Mutations in a nanobody modelled against a CSD domain-containing protein

The starting design is a nanobody whose CDR2 and CDR3 loops lie across aromatic side chains on the strands of its target, a CSD domain-containing protein from Emiliania huxleyi. CDR1 meets a neighboring loop. All structures and binding outcomes here are computed, not measured.

Target sequence: MDPSLAPTEGGASPPPVEVPPPAPTSEETRYRGKVARWTADRGFGFIEPDDGGEDLFCHFSNILDGNALEAGSQVYDERRGKERAEQVTGGCQVETSRE

Starting design: QVQLVESGGGVVQTGDSLMLSCTVSGHSFYNALLGWFRQTPRKQREFVAAIIWLVGFEIYGNSVKGRFTVSRDNAKNMVYLRMNSLKPEDTAVYFCAVTDASKYDYERESGFDYWGQGTQVTVSS

Modelled complex:
Amino acid sequence: MDPSLAPTEGGASPPPVEVPPPAPTSEETRYRGKVARWTADRGFGFIEPDDGGEDLFCHFSNILDGNALEAGSQVYDERRGKERAEQVTGGCQVETSRE
Amino acid sequence: QVQLVESGGGVVQTGDSLMLSCTVSGHSFYNALLGWFRQTPRKQREFVAAIIWLVGFEIYGNSVKGRFTVSRDNAKNMVYLRMNSLKPEDTAVYFCAVTDASKYDYERESGFDYWGQGTQVTVSS
């Protein structure tokens, strides 16, 4: 499946021939950040990106490996969100009665 | 520099609806959290609702969940509070407030940096 794309940084255009697409790399190529804040009873928080950009909103439904983050923890996000984190790893699991 | 001006308050009857507006000027907040609080003379300010400006994520206090809706209009720099099924206990001065959305305590008065002067809502029985 080809994502045609806008100006993303990893933009390898499909060549006119066969060549395989660039493979995803290790975790080092994902967007890394530190959890600035997590509001457990509301299920959201903010991630401070390592590159110094604006804090990114993260909802618990966008965490791949848990349902919460821990403030101060190292987390990773896929290259998807402009205004929010979208596929976050480095999460944890906590008991919750609701959101 | 930052100014918030509430409007839309008034006297209504039990069961009525009312919409409050808050105009935000002086600064555009990329990570702004806009909140609504209310206060009666004998109580501390109570968190009502908030919205994270950039993503539109809505947060509600338990006493108003299901009856009130917060929303915003990016083009007009405005935040709204639509209040349905009003009860006499909703009578209060309603305040709009703004802070950085990454702040520590979103539901407490101390977590907001700038405040409007308030608009009175009175619900008659």
């Amino acid at each position: 499946m080809d994502p045609s794309l806008a100006p993303t940084e990893g933009g390898a255009s499909p060549p006119p021939v066969e060549v395989p697409p660039p493979a995803p790399t290790s975790e080092e190529t994902r967007y890394r950040g530190k959890v600035a804040r997590w509001t457990a009873d509301r299920g959201f928080g903010f991630i401070e990106p390592d590159d110094g950009g604006e804090d990114l909103f993260c909802h618990f439904s966008n965490i791949l490996d848990g349902n919460a983050l821990e403030a101060g923890s190292q987390v990773y996000d896929e290259r998807r969100g402009k205004e929010r984190a979208e596929q976050v790893t480095g999460g944890c699991q906590v008991e919750t009665s609701r959101e | 520099q930052v100014q918030l001006v509430e409007s839309g308050g008034g006297v209504v009857q039990t069961g009525d609806s009312l919409m409050l507006s808050c105009t935000v000027s002086g600064h555009s907040f990329y990570n702004a959290l806009l909140g609504w609080f209310r206060q009666t003379p004998r109580k501390q300010r109570e968190f009502v609702a908030a919205i994270i400006w950039l993503v539109g994520f809505e947060i509600y206090g338990n006493s108003v969940k299901g009856r009130f809706t917060v929303s915003r209009d990016n083009a007009k720099n405005m935040v709204y509070l639509r209040m349905n099924s009003l009860k006499p206990e909703d009578t209060a001065v309603y305040f709009c407030a703004v802070t950085d959305a990454s702040k520590y305590d979103y539901e407490r008065e101390s977590g907001f940096d700038y405040w409007g002067q308030g608009t009175q809502v009175t619900v008659s029985s």

Numbering is sequential along each chain, not by an antibody scheme. Each variant is built on and compared with the template, the best design so far, which changes only where stated.

Variant 1. In CDR3, Ala101 goes to Asp, Asp105 to Glu and Tyr106 to Asn. Ala101 rests on target Phe46, Asp105 grazes target Arg37, and Tyr106 covers target Thr39 and Phe44. The predicted grip on the target loosens greatly, and no reliable pose emerges. Polar replacements probably suit the aromatic surface poorly, though their effects cannot be separated.

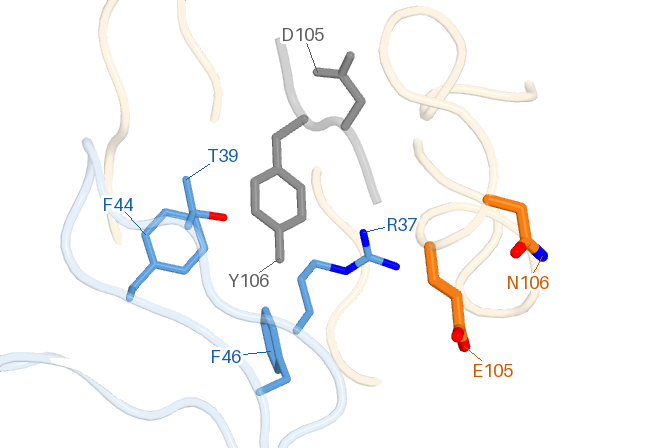
Tyr106 to Asn and Asp105 to Glu, overlaid on the template pose near target Arg37, Thr39, Phe44 and Phe46, with old side chains gray, new ones orange and target residues blue. Dashes in these pictures mark polar contacts in a single prediction; a bond that most other predictions lack is treated as absent in the text.

Variant 2. Tyr30 goes to Arg, Asn31 to Val and Tyr106 to Leu. The first two, in CDR1, meet target Glu54 through packing and a hydrogen bond respectively; Tyr106 lies on target Thr39 and Phe44. The mutations render the binder less potent in the prediction, with its placement uncertain. Valine's inability to make the side-chain hydrogen bonds of asparagine may contribute.

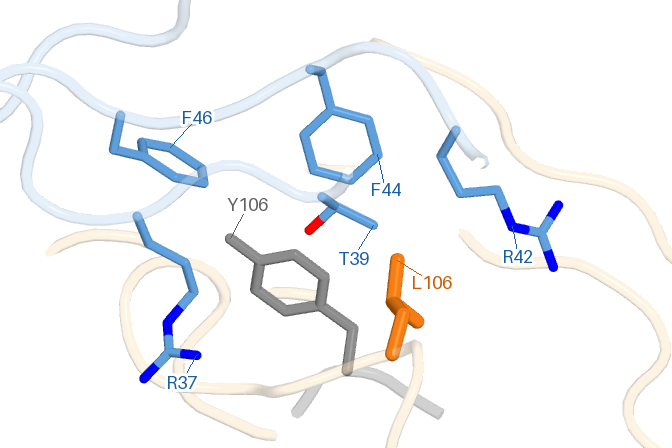
Tyr106 to Leu near target Thr39, Arg42 and Phe44.

Variant 3. Asp105, which only brushes target Arg37, goes to Gln. Carrying this mutation, the binder is expected to attach less firmly. No dependable pose results, and so marginal a contact does not explain the loss.

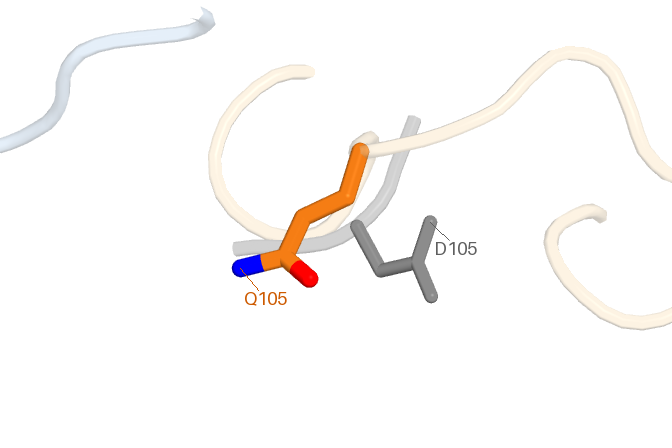
Asp105 to Gln, with no target residue close enough to draw.

Variant 4. Phe57 goes to Val, Ser102 to Asp and Glu107 to Gln. Binder Phe57, in CDR2, nestles against target Phe44, Phe57 and His59. Ser102 touches target Phe46, and Glu107 forms a salt bridge with target Arg42 while lying near target Asp41. The modelled result is a probable severe impairment, with no settled pose. Losing both an aromatic ring and a charge pair may be responsible.

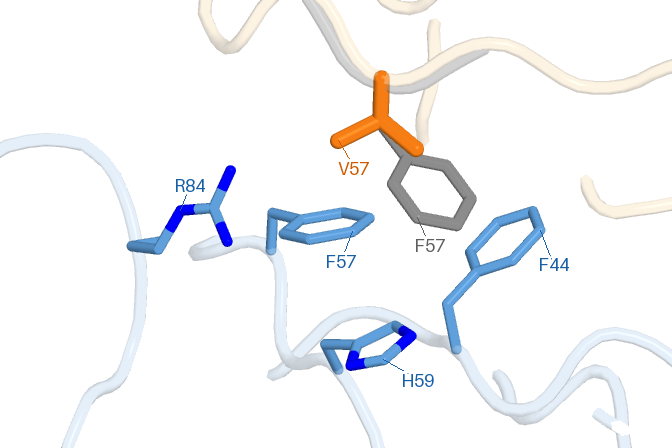
Binder Phe57 to Val, overlaid on the template pose near target Phe44, Phe57 and His59.

Variant 5. Ile52 goes to Asp, Val55 to Glu and Ser102 to Thr. In CDR2, Ile52 contacts target Phe44 and Phe57, and Val55 contacts target Phe57, Glu83 and Arg84; Ser102 adjoins target Phe46. Much weaker binding is computed, and the binder cannot be placed reliably. Burying two carboxylates against aromatic rings is probably costly.

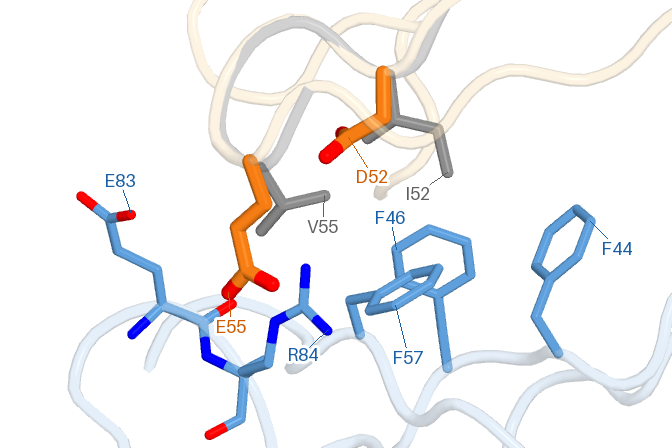
Val55 to Glu and Ile52 to Asp, overlaid on the template pose near target Phe44, Phe57, Glu83 and Arg84.

Variant 6. Leu54 goes to Glu, Tyr104 to Leu and Asp105 to Gln. Leu54, in CDR2, leans on target Glu83. Tyr104 packs against target Arg37, with a backbone hydrogen bond, and Asp105 skims the same arginine. The predicted effect on binding is strongly unfavorable, leaving no credible pose. Gln105 is already detrimental alone, and the new glutamate may repel target Glu83.

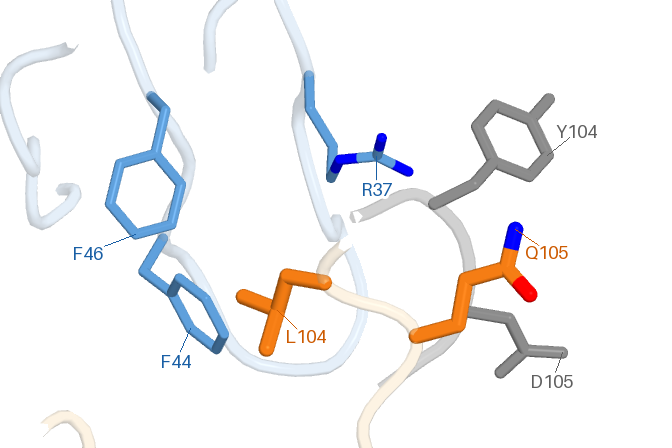
Tyr104 to Leu and Asp105 to Gln, overlaid on the template pose near target Arg37, Phe44 and Phe46.

Variant 7. Leu54 goes to His, Phe57 to Ile and Ala101 to Val. The original residues touch, respectively, target Glu83, the target's Phe44, Phe57 and His59 cluster, and target Phe46. The modelled grip loosens sharply, and the pose is unresolved. Isoleucine may be a poor substitute for a flat ring, but no mutation is isolated.

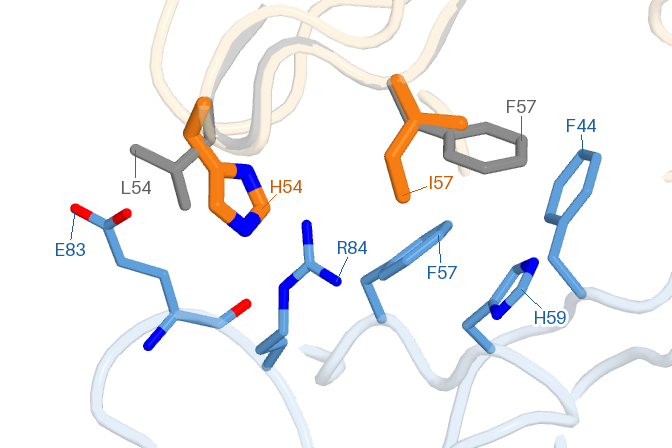
Binder Phe57 to Ile and Leu54 to His, overlaid on the template pose near target Phe44, Phe57, His59 and Glu83.

Variant 8. Binder Phe57, seated among target Phe44, Phe57 and His59, goes to Arg. This renders the binder far less potent in the prediction, with no trustworthy pose. A flexible, charged side chain apparently cannot replace the ring's packing.

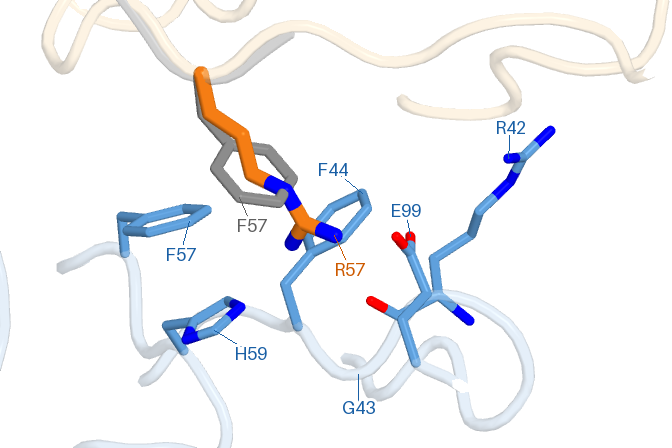
Binder Phe57 to Arg, overlaid on the template pose near target Arg42, Phe44, Phe57 and His59.

Variant 9. Asn31, hydrogen-bonded to target Glu54, goes to Pro. The binder is expected to attach much less firmly, and its position is undetermined. Proline donates no hydrogen bond and restricts the backbone, either of which could unsettle CDR1.

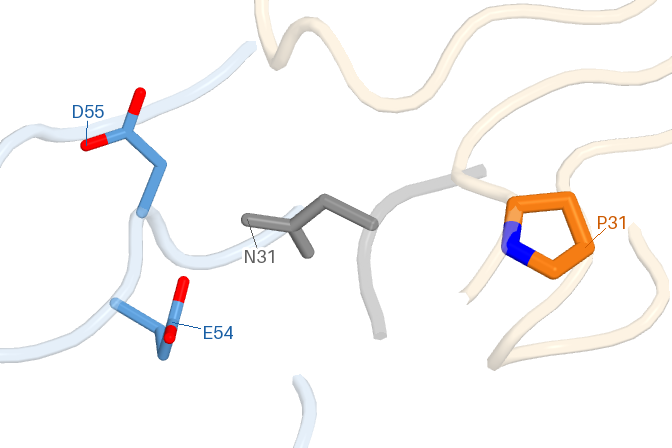
Asn31 to Pro, overlaid on the template pose near target Glu54 and Asp55.

Variant 10. Tyr30, which lies against target Glu54, goes to His. The prediction is a large improvement in binding, and this variant becomes the template. His30 keeps the contact, while binder Asn31 gains packing on target Phe46 and a hydrogen bond to the backbone of target Asp55. The smaller ring may let CDR1 settle closer.

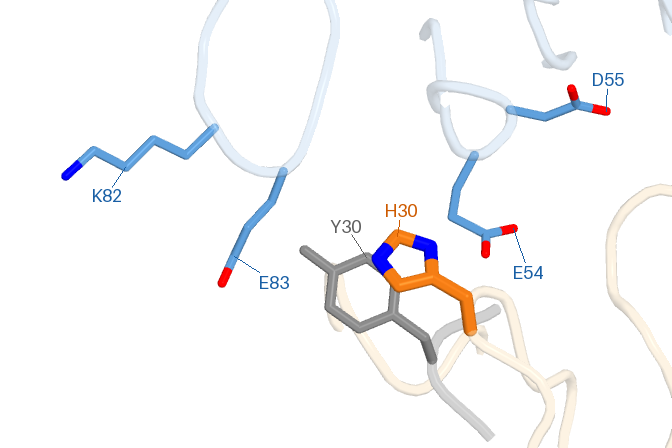
Tyr30 to His near target Glu54, Asp55, Lys82 and Glu83.

Variant 11. Leu54 goes to Ser, Tyr106 to Glu and Asp113 to Leu. Leu54 meets target Glu83, Tyr106 covers target Thr39 and Phe44, and Asp113, in CDR3, has no lasting target contact. Weaker binding is computed. Ser54 still touches target Glu83, and Glu106 pairs with target Arg42, but binder Glu107 loses that partner. One salt bridge seemingly just replaces another, at the cost of the tyrosine's packing.

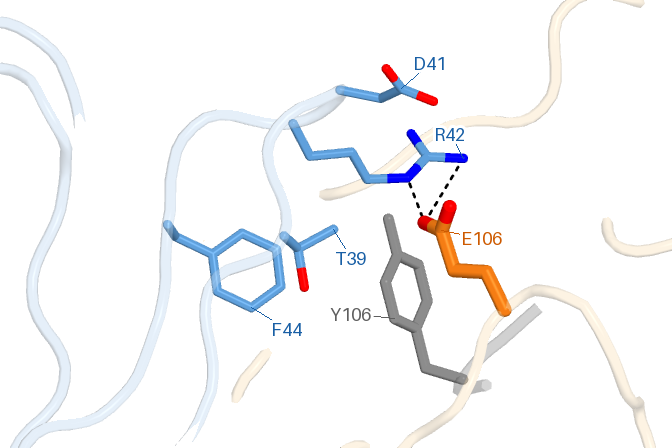
Tyr106 to Glu near target Thr39, Asp41, Arg42 and Phe44.

Variant 12. Ile52 goes to Val, Ile59 to Gln and Tyr104 to Phe. Ile52 packs against target Phe44 and Phe57, Ile59 in CDR2 against target Arg42 and Phe44, and Tyr104 against target Arg37. The predicted effect on binding is highly unfavorable, and no convincing pose forms. Reduced nonpolar coverage of target Phe44 is a plausible cause.

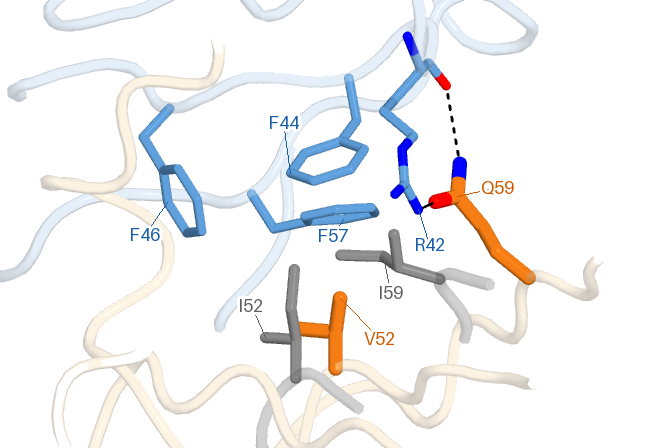
Ile59 to Gln and Ile52 to Val near target Arg42, Phe44, Phe46 and Phe57.

Variant 13. Tyr106, over target Thr39 and Phe44, goes to Glu alone. The predicted grip loosens. Glu106 touches target Thr39 but lies near the like charge of target Asp41. Binder Tyr104 moves onto target Phe44, and binder Glu107 loses its bridge to target Arg42. In this arrangement the acid appears to add repulsion without finding a partner.

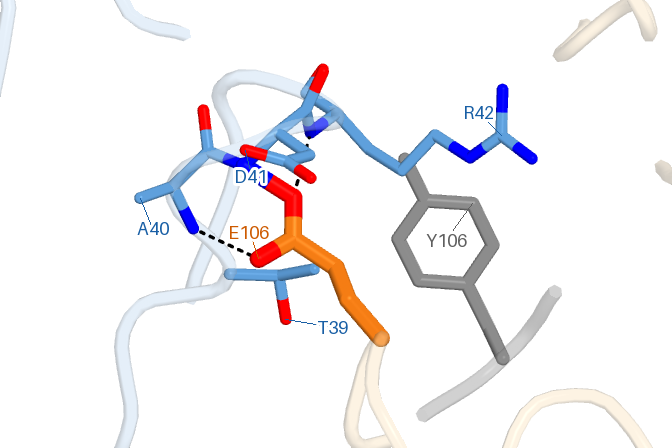
Tyr106 to Glu near target Thr39, Asp41 and Arg42, with the template overlaid on the new pose.

Variant 14. The same Tyr106, on target Thr39 and Phe44, goes to Arg. This renders the binder far less potent in the model. Arg106 bridges to target Asp41 but presses against the positive target Arg42. Binder Tyr104 gains contacts with target Arg42 and Phe44, and binder Asp105 pairs with target Arg37. However, binder Glu107 loses its salt bridge, and Asn31 its contacts with target Phe46 and Asp55. These losses probably outweigh the gains.

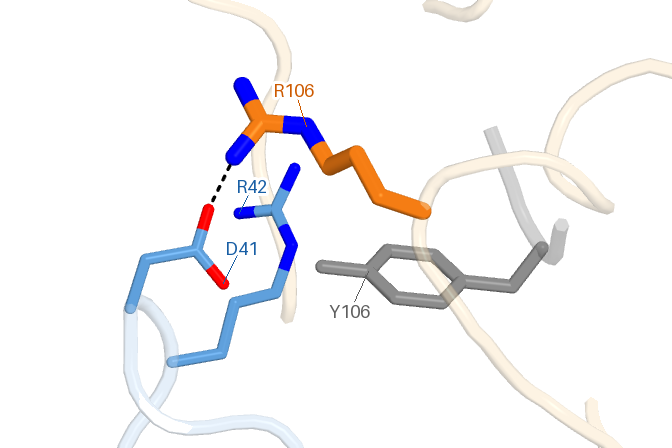
Tyr106 to Arg near target Asp41 and Arg42, with the template overlaid on the new pose.

Variant 15. In CDR3, Tyr106 goes to Glu, Phe112 to Tyr and Asp113 to Leu. Only Tyr106 steadily touches the target, at Thr39 and Phe44. The binder is expected to attach more firmly, and all three mutations enter the template. Glu106 now bridges to target Arg37 and Arg42 and packs on Phe44, while binder Glu107 keeps its salt bridge. Binder Ile52 reaches target Phe46, Ala101 gains a backbone hydrogen bond to target Arg37, and Val55 leaves target Arg84. Since Glu106 alone is unfavorable, Tyr112 and Leu113, which still make no steady contact, may help by shaping the loop.

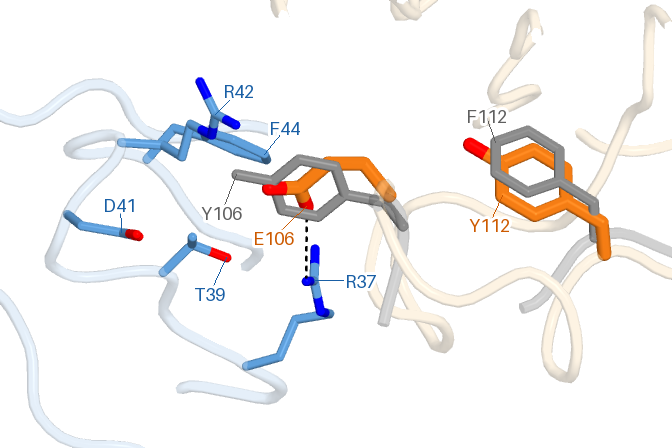
Tyr106 to Glu and Phe112 to Tyr, with target Arg37, Asp41, Arg42 and Phe44.

Variant 16. Leu54, resting on target Glu83, goes to Ser. The model indicates a probable impairment of binding. Ser54 scarcely reaches target Glu83, although binder Val55 regains target Arg84. Leucine's greater bulk probably fills this edge better.

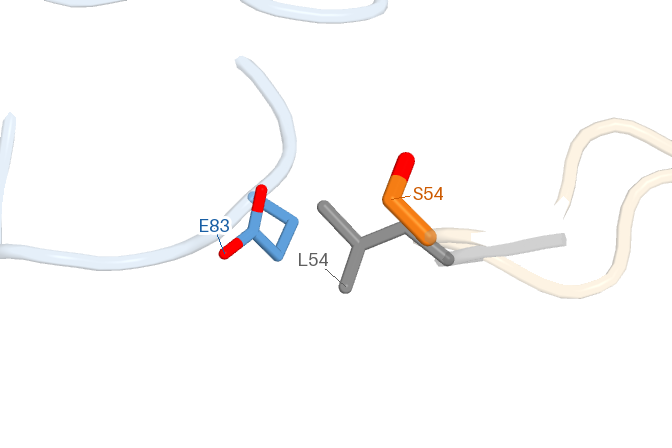
Leu54 to Ser beside target Glu83.

Variant 17. Ile59 goes to Thr, Tyr104 to Arg and Asp105 to Thr. Ile59 contacts target Arg42 and Phe44; the other two only graze target Arg37. Much weaker binding is computed. Arg104 makes a backbone hydrogen bond to target Arg37, Thr105 remains marginal, and binder Val55 regains target Arg84. Thr59 merely brushes target Arg42, and the backbone of framework Tyr60 loses its hydrogen bond to that arginine. Loosened packing here may account for part of the decline.

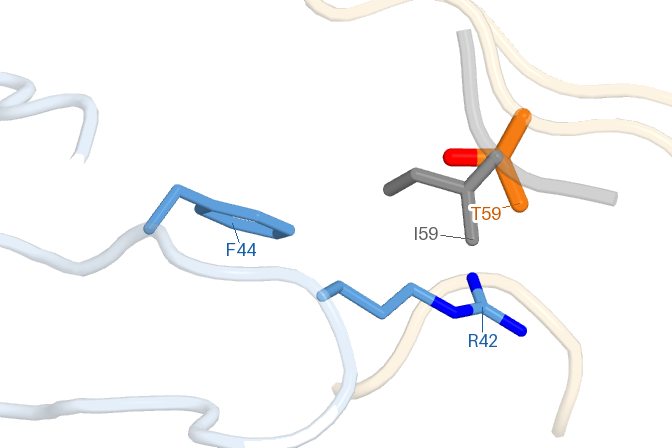
Ile59 to Thr near target Arg42 and Phe44.

Variant 18. Phe57 goes to Tyr, Ile59 to Phe and Asp105 to Ile. Binder Phe57 contacts target Phe44, Phe57 and His59, Ile59 contacts target Arg42 and Phe44, and Asp105 skims target Arg37. The predicted effect on binding is strongly unfavorable. These contacts persist, Tyr57 adds a hydrogen bond to the backbone of target Arg42, and Val55 regains target Arg84. Yet binder Ile52 leaves target Phe46, and binder Tyr60 and Ser102 lose hydrogen bonds to target Arg42 and Asp55 respectively. The bulkier side chains may displace their neighbors.

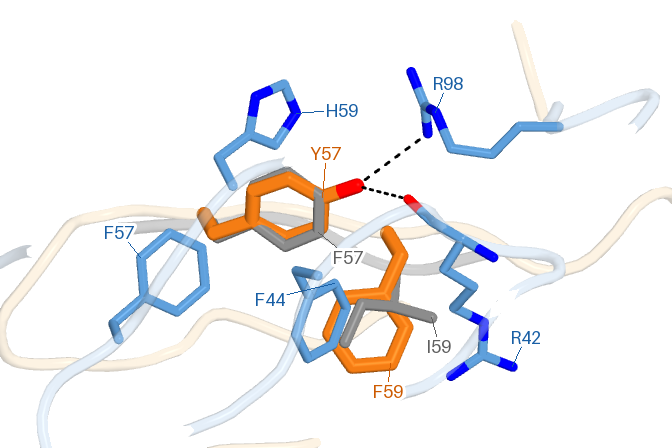
Binder Phe57 to Tyr and Ile59 to Phe near target Arg42, Phe44, Phe57 and His59.

The best design overall is variant 15, carrying Tyr30 to His, Tyr106 to Glu, Phe112 to Tyr and Asp113 to Leu. Its interface is confidently modelled, and its predicted binding is far better than that of the starting design.

Final design: QVQLVESGGGVVQTGDSLMLSCTVSGHSFHNALLGWFRQTPRKQREFVAAIIWLVGFEIYGNSVKGRFTVSRDNAKNMVYLRMNSLKPEDTAVYFCAVTDASKYDEERESGYLYWGQGTQVTVSS

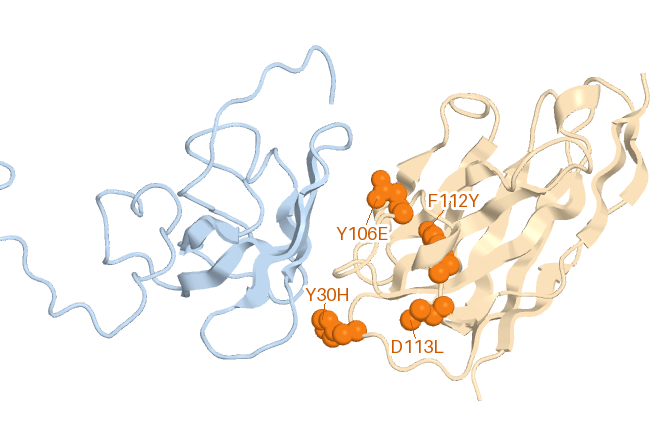
The final complex, with the target pale blue, the binder pale orange and the mutated side chains as orange spheres.

The predictions favor close nonpolar coverage of target Phe44, Phe46, Phe57 and His59. The binder supplies this with phenylalanine at 57, aliphatic residues at 52, 55 and 59, and small residues at 101 and 102. At the edges, they favor binder Leu54 against target Glu83, and His30 and Asn31 beside target Glu54 and Asp55. Target Arg37 and Arg42 suit backbone hydrogen bonds from binder Ala101 and Tyr60, together with glutamates at 106 and 107, although Glu106 helps only in the variant that also carries Tyr112 and Leu113.

The predictions disfavor charges on the aromatic patch, arginine at 106, proline at 31, serine at 54, and new contacts made at the expense of established ones. Binder Asp105 is also best retained despite its slight contact, since every variant replacing it is predicted to bind less well.